Scientist: The target is a bacterial virulence factor domain-containing protein: MADLTIVYWRDIPAQVIVGKGRRGAKMPLPERFEQAIDRAAMKVGASDTDAYLAEWRKVAEGTVEGDPMEAAKAAAERIDAEFTPERIKTLIANDGWASAPE

The starting nanobody, numbered sequentially along its chain, is: DVQLVESGGGLVQAGGSLRLSCAASGFIFSSYMMYWGRQAPGKGREWVSDISSKGDLIYYASSVKGRFTISRDNAKNTLYLQMNNLKPEDTALYYCVKTLRSLDFRYLVWGQGTQVTVSS

Predicted starting complex, target first:
């Protein structure tokens, strides 16, 4: 049983981590997620700055069983399906946030 | 060392065309998505276009869509931007940008830029 962690830039996911820190299984999401993050960051003027780096966050999302790499792959596939191109487009329009900034 | 060298800028009249190139070295070019950005005088940096590592996902800023075409040649480690129907508002320093997908990286590497000037 291992921790499931999702890495986000604001509310756009980028990577799945299963297990302990740097030795856990890591599964990057498809390129369209990183493209979306970089577009949003450029839009808000955060590229190549401390502000861009400060928006990265790790979110604990429970635990999983089985082989860490297989679990990470399954979580990445689930996230890829959940974040449709339309949902990603909305995130970019909202500057990387799931809800319009207040 | 990652190096991104832009070329192909210049002075052109409105309605004209230019083709920008970016020669990349110091990394496995075919493994990375790439971007064009630009910066007009007195303004912040603006995203222009991006292209996935295989060239199958391509996006454009609304201000250039239909006029600019991004492409890449992975055998030559070169990124291109074909700019047609240029307008004075396209005047900017144009940058080739490399992106990384690792959580542990600070992540965009920018070239020195190539100047594009569009006269009316």
């Amino acid at each position: 049983m291992a921790d499931l962690t999702i890495v986000y830039w604001r509310d756009i996911p980028a990577q799945v981590i299963v297990g302990k820190g740097r030795r856990g299984a890591k599964m990057p999401l498809p390129e369209r997620f990183e493209q979306a993050i970089d577009r949003a960051a450029m839009k808000v003027g955060a590229s190549d700055t401390d502000a861009y780096l400060a928006e990265w966050r790790k979110v604990a999302e429970g635990t999983v069983e089985g082989d860490p790499m297989e679990a990470a792959k399954a979580a990445a596939e689930r996230i890829d399906a959940e974040f449709t191109p339309e949902r990603i487009k909305t995130l970019i329009a909202n500057d990387g946030w799931a809800s319009a900034p207040e | 060392d990652v190096q991104l060298v832009e070329s192909g800028g210049g002075l052109v009249q409105a309605g004209g065309s230019l083709r920008l190139s970016c020669a990349a070295s110091g990394f496995i070019f075919s493994s990375y998505m790439m971007y064009w950005g630009r910066q007009a005088p007195g303004k912040g940096r603006e995203w222009v276009s991006d292209i996935s590592s295989k060239g199958d996902l391509i996006y454009y800023a609304s201000s250039v869509k239909g006029r600019f075409t991004i492409s890449r040649d992975n055998a030559k480690n070169t990124l291109y931007l074909q700019m047609n129907n240029l307008k004075p508002e396209d005047t900017a320093l144009y940058y080739c940008v490399k992106t990384l997908r690792s959580l542990d990286f600070r992540y965009l590497v920018w070239g020195q830029g190539t100047q594009v000037t569009v006269s009316s």

Colleague: Every structure and outcome here is predicted, and none rests on measured binding.

Scientist: What does tyrosine in place of Phe105, in the binder's CDR3 loop, do?

Colleague: It comes out level with the start and is not kept. Tyr105 rests against target Val7 and Trp56, but the start has no reliable placement on the target to compare with.

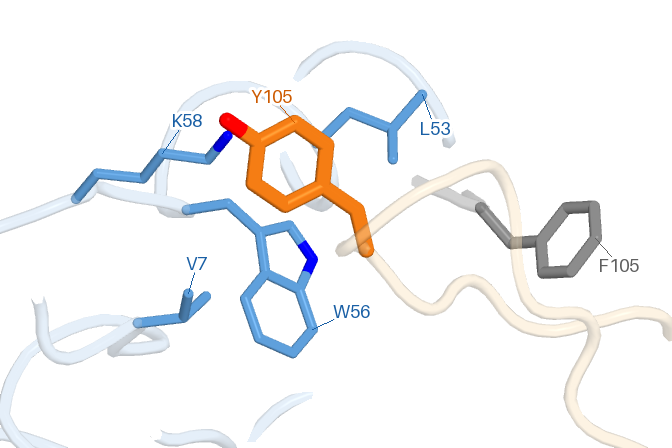
Tyrosine (orange) in place of Phe105 (gray), with target Val7, Leu53, Trp56 and Lys58 (blue). Each close-up shows one of several predicted models, with close polar atoms joined by dashes; only those that persist from model to model count as bonds in the text.

Scientist: And glutamate in place of Thr99 with phenylalanine in place of Leu100, both in CDR3?

Colleague: That mutant falls behind the start in the prediction. Neither design settles into a clear position, so contacts cannot say why.

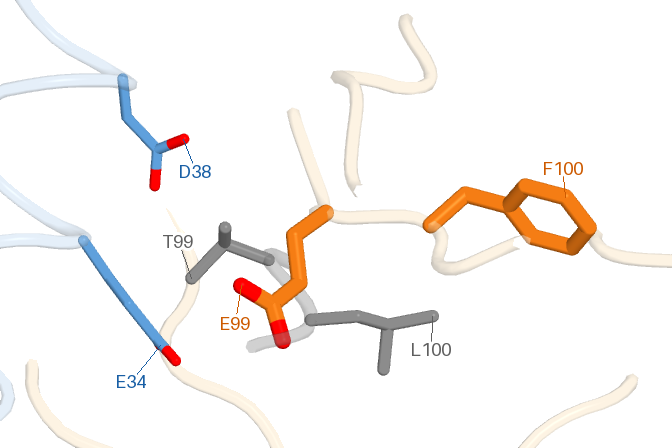
Glutamate and phenylalanine in place of Thr99 and Leu100, with target Glu34 and Asp38.

Scientist: In the same loop, what about histidine in place of Leu103 and threonine in place of Tyr107?

Colleague: The result is about even, with the placement still uncertain. The start remains the current lead.

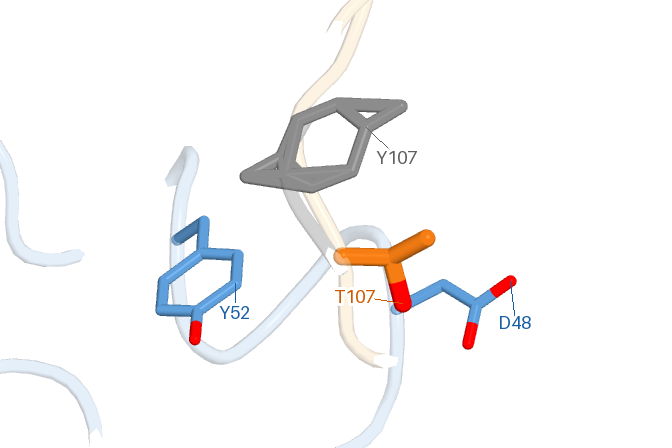
Threonine in place of Tyr107, with target Asp48 and Tyr52.

Scientist: How does alanine in place of Ser53, in CDR2, fare?

Colleague: It ties with the start and is set aside. The small alanine makes no consistent contact with the target.

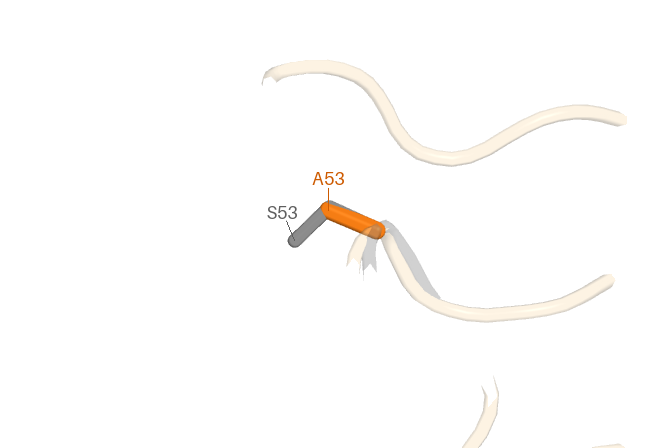
Alanine in place of Ser53, with no target residue near enough to show.

Scientist: Suppose we have arginine in place of Asp50 in CDR2, and lysine in place of Leu100 in CDR3.

Colleague: The pair comes out behind. It makes the binder more positive, but without a trustworthy model of the complex, neither the charge nor one particular change can be blamed.

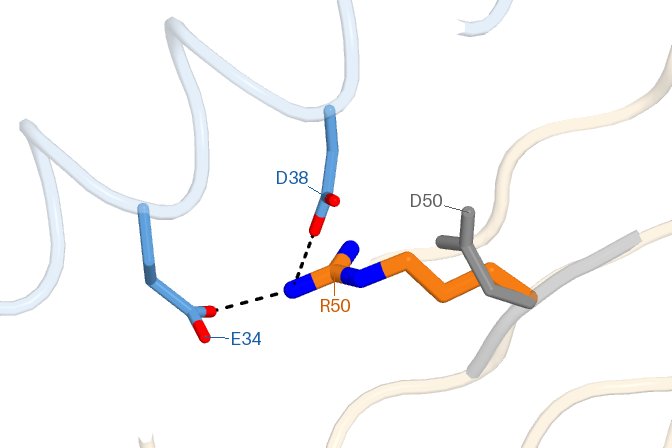
Arginine in place of Asp50, with target Glu34 and Asp38.

Scientist: What happens with leucine in place of Tyr35, in CDR1?

Colleague: This mutant comes out ahead in the prediction and becomes the current lead. The binder now takes a definite position, with Leu35 just grazing Asp38 and Met42 on a target helix. A smaller side chain may be easier to accommodate in this version of the binder, though such light contact explains little.

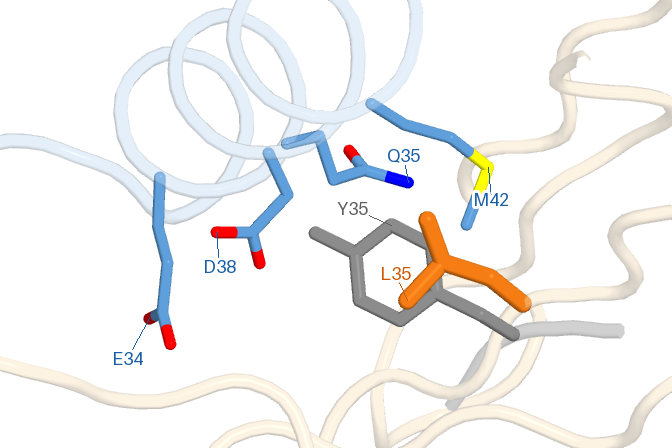
Leucine in place of Tyr35, with target Glu34, Gln35, Asp38 and Met42.

Scientist: On top of that, what about valine in place of Met33 in CDR1 and histidine in place of Arg106 in CDR3?

Colleague: Together they move ahead, and both are carried forward. Met33 lay against target Glu34 and Gln35, and valine touches Glu31 as well. Arg106 formed a salt bridge with target Glu34. Histidine gives that up but stays against target Glu34 and Trp56, meets Ile37, hydrogen-bonds to Asp38 and makes a backbone hydrogen bond with Tyr52. Binder Trp110 leaves target Ser47. The compact polar ring may suit this site better than a long charged chain, but the credit cannot be divided between the changes.

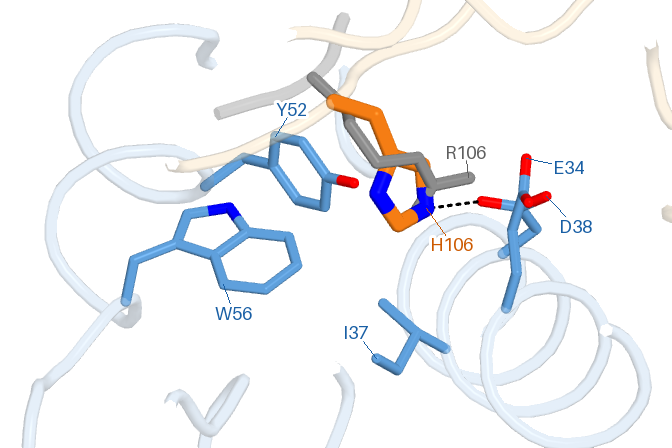
Histidine in place of Arg106, with target Glu34, Ile37, Asp38, Tyr52 and Trp56.

Scientist: How about aspartate in place of the binder's Leu35, with phenylalanine in place of Leu103?

Colleague: The prediction puts that behind the current lead. Leu35 sat against target Met42; aspartate does too, but brings a negative charge close to target Asp38, which probably repels it. Phe103 touches target Gln15 without the backbone hydrogen bond that Leu103 made. Binder Trp110 regains target Ser47, while Thr99 and His106 lose their hydrogen bonds to target Glu34 and Asp38. Either change could be responsible.

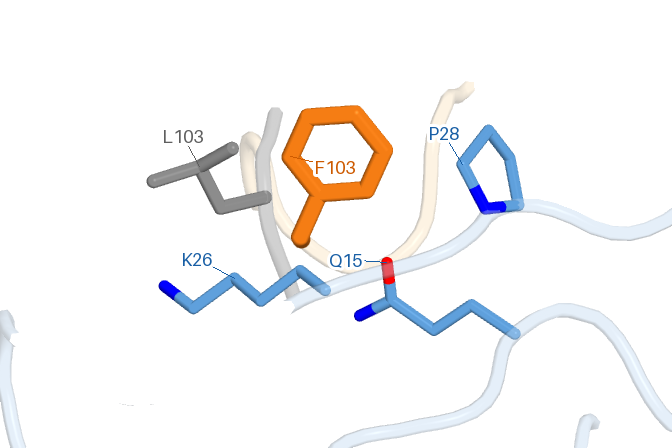
Phenylalanine in place of Leu103, with target Gln15, Lys26 and Pro28.

Scientist: And alanine in place of Tyr107, in CDR3?

Colleague: It finishes level, so tyrosine stays. The ring leaned on target Tyr52, whereas alanine meets Thr49. Hydrogen bonds from binder Leu103 to target Gln15 and from His106 to target Asp38 disappear at no evident cost. The large ring seems dispensable here.

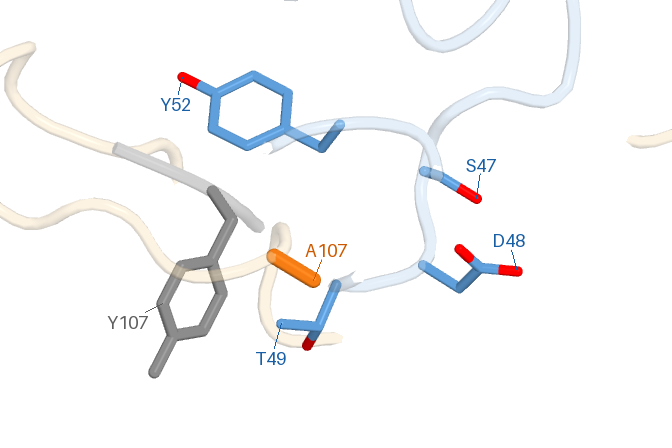
Alanine in place of Tyr107, with target Thr49 and Tyr52.

Scientist: What does tyrosine in place of the binder's Thr99 give?

Colleague: A mutant that trails the current lead. Threonine hydrogen-bonded to target Glu34, while tyrosine bonds to target Tyr52 and the backbone of Asp38. However, binder His106 loses its hydrogen bond to that aspartate, and Leu108 loses touch with it. The bulky ring may make its contacts at its neighbours' expense.

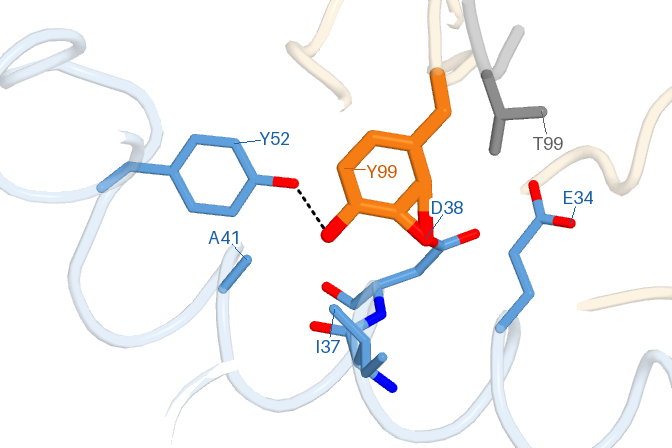
Tyrosine in place of Thr99, with target Glu34, Asp38 and Tyr52.

Scientist: What about lysine in place of Val33, in CDR1?

Colleague: It comes out far behind. Valine nestled against target Glu31, Glu34 and Gln35, but with lysine the binder has no dependable position. A positive charge looks suited to those glutamates, so the trouble may be fitting so long a side chain, or partly burying its charge.

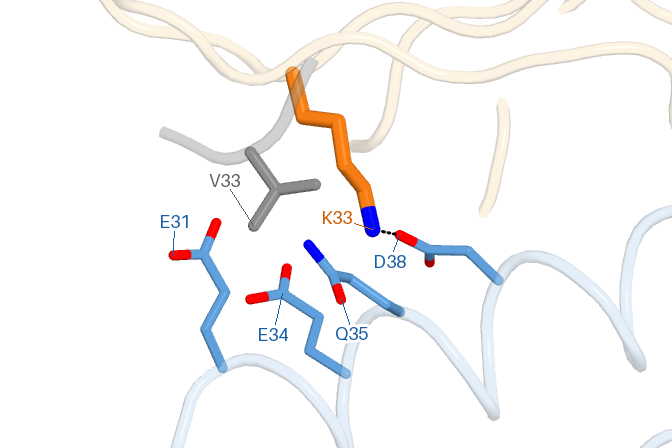
Lysine in place of Val33, with target Glu31, Glu34, Gln35 and Asp38.

Scientist: And tyrosine in place of Leu35, returning to the binder's starting residue?

Colleague: That comes out far ahead in the prediction and is now the current lead. Tyrosine keeps leucine's contact with target Met42, and also lies against Asp38 and hydrogen-bonds to it. In CDR3, Asp104 gains a salt bridge to target Lys26 and contact with Lys58, and Phe105 trades target Leu53 for Val7. Binder Leu103 loses its backbone bond to target Gln15, and His106 leaves target Glu34.

Leucine was preferred alongside binder Met33 and Arg106, and tyrosine is preferred alongside Val33 and His106. One or both of those changes presumably let the ring sit where it can reach the aspartate.

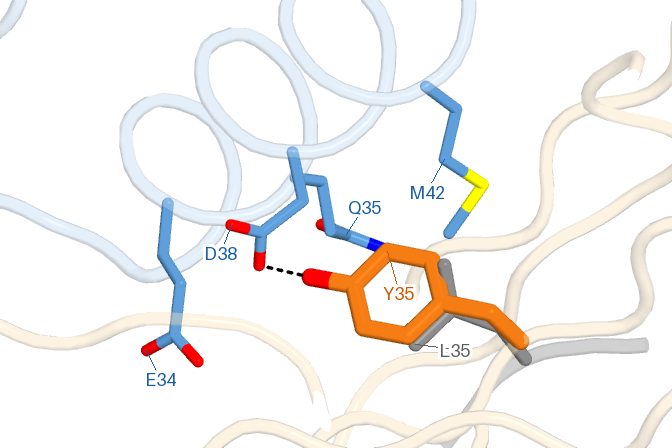
Tyrosine in place of Leu35, with target Glu34, Gln35, Asp38 and Met42.

Scientist: How does tryptophan in place of that Tyr35 compare?

Colleague: It drops far behind. Tryptophan still touches target Asp38 and Met42, but the hydrogen bond is gone. Binder Asp104 loses its salt bridge to target Lys26, and Phe105 leaves target Val7 and Lys58, although Arg101 gains a salt bridge to target Glu34. The larger ring, lacking a hydroxyl, probably shifts how the binder sits.

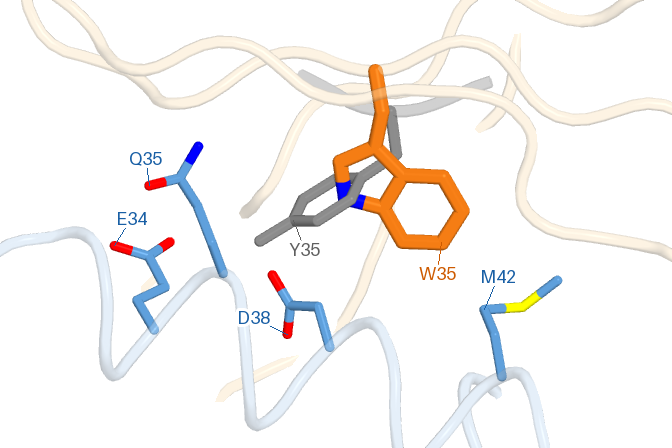
Tryptophan in place of Tyr35, with target Asp38 and Met42.

Scientist: In CDR2, what about arginine in place of Ser52 and tyrosine in place of Leu57?

Colleague: The prediction places them far behind, with no clear arrangement of the complex. Ser52 only brushed target Glu31 and Gln35, while Leu57 lay along target Arg32 and made a backbone hydrogen bond with Gln35. Larger residues may crowd the helix, though neither change is seen alone.

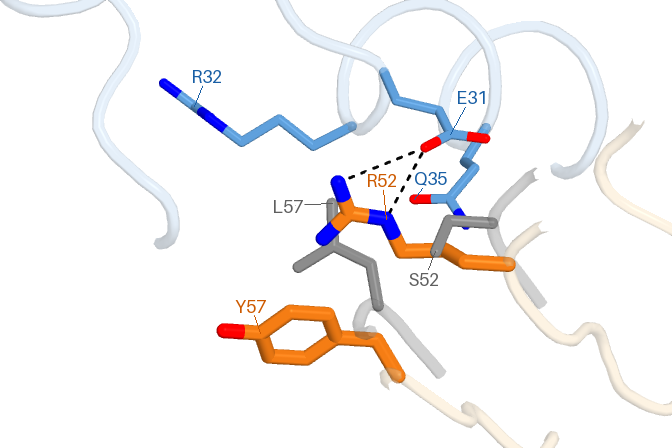
Arginine and tyrosine in place of Ser52 and Leu57, with target Glu31, Arg32 and Gln35.

Scientist: And isoleucine in place of the binder's Val33?

Colleague: It draws level, and valine stays. Isoleucine keeps target Glu31 and Gln35 and adds Glu34, which binder Arg101 and His106 now also engage. A similar branched side chain appears to fit, but added contacts need not bring an advantage.

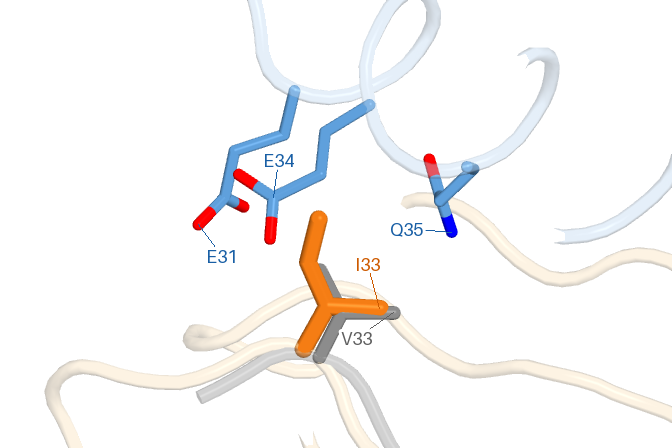
Isoleucine in place of Val33, with target Glu31, Glu34 and Gln35.

Scientist: What if the binder has alanine in place of Tyr35 and isoleucine in place of Thr99?

Colleague: Then it lands far behind and can no longer be placed reliably. The changes remove the hydroxyls of residues that hydrogen-bonded to target Asp38 and Glu34. That plausibly loosens the modelled hold on the helix, but each change's share is unknown.

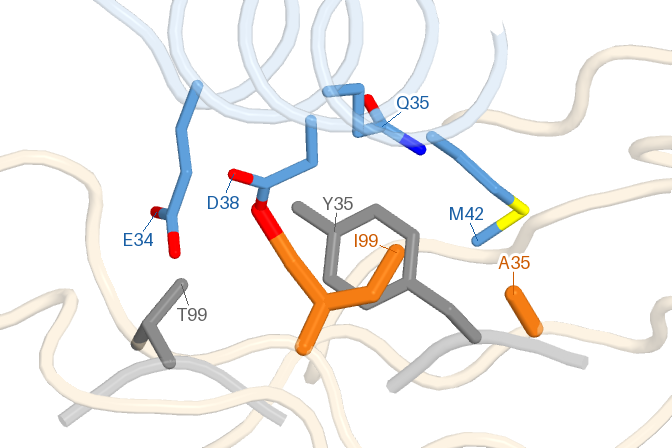
Alanine and isoleucine in place of Tyr35 and Thr99, with target Glu34, Asp38 and Met42.

Scientist: How does isoleucine in place of Phe105, in CDR3, do?

Colleague: It comes out behind the current lead. Phenylalanine spans Val7, Trp56 and Lys58 on the target's strands, whereas isoleucine reaches only Trp56.

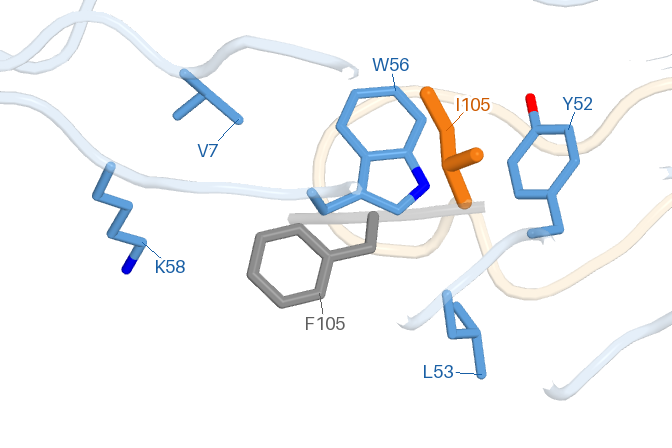
Isoleucine in place of Phe105, with target Val7, Trp56 and Lys58.

Scientist: What about glutamine in place of Val33, in CDR1?

Colleague: That mutant ends up behind in the prediction. Glutamine stays on target Gln35, leaves Glu31 and hydrogen-bonds to Glu34. Binder Arg101 and His106 also pick up Glu34, but Thr99 loses its bond to it, and binder Asp56 comes close to the like charge of target Glu31. Those costs may outweigh the gains.

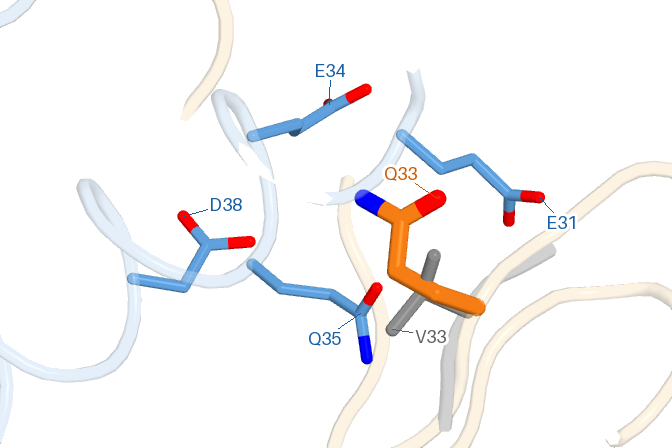
Glutamine in place of Val33, with target Glu31, Glu34 and Gln35.

Scientist: And valine in place of the binder's Phe105?

Colleague: It comes out about even, and phenylalanine stays. Valine keeps only target Trp56, just as isoleucine did, so losing Val7 and Lys58 does not by itself explain why isoleucine fell behind.

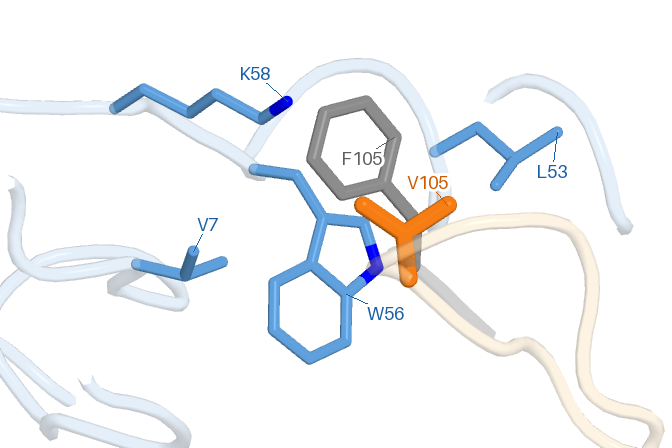
Valine in place of Phe105, with target Val7, Trp56 and Lys58.

Scientist: Which design is best overall?

Colleague: The one with valine in place of Met33 and histidine in place of Arg106, retaining Tyr35. It comes out far ahead of the start, with a confidently predicted interface: DVQLVESGGGLVQAGGSLRLSCAASGFIFSSYVMYWGRQAPGKGREWVSDISSKGDLIYYASSVKGRFTISRDNAKNTLYLQMNNLKPEDTALYYCVKTLRSLDFHYLVWGQGTQVTVSS

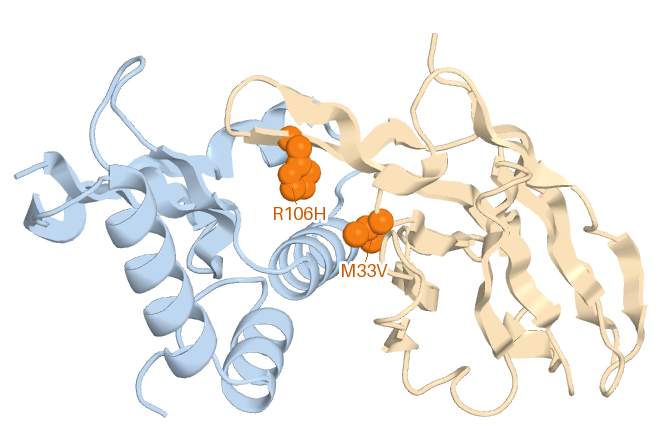
The whole complex, with the target pale blue, the binder pale orange, and the changed side chains, Val33 and His106, as orange spheres.

Scientist: So what does this target want from a binder?

Colleague: The predictions favor hydrogen-bonding partners along its acidic helix: binder Tyr35 and His106 for target Asp38, Thr99 for Glu34, and Ser53 for Glu31. Binder Asp50 pairs with target Arg39, with Leu57 and Tyr59 of CDR2 alongside. Target Met42 is covered by the binder's aromatic and nonpolar Tyr35, Trp47, Val97, Leu108 and Trp110. Beyond that helix, the binder's acidic Asp104 meets target Lys26 and Lys58, and its residues 105 to 107 cover the patch around target Tyr52 and Trp56, though rings at 105 and 107 are not essential.

They also favor a compact, branched, nonpolar residue at binder position 33, and tyrosine at 35 once Val33 and His106 are present. They disfavor lysine or glutamine at 33, tryptophan at 35, tyrosine at 99 and isoleucine at 105. Less certainly, since the changes came in pairs, they argue against an acid facing target Asp38, extra bulk at binder positions 52 and 57, and removing the hydroxyls at 35 and 99.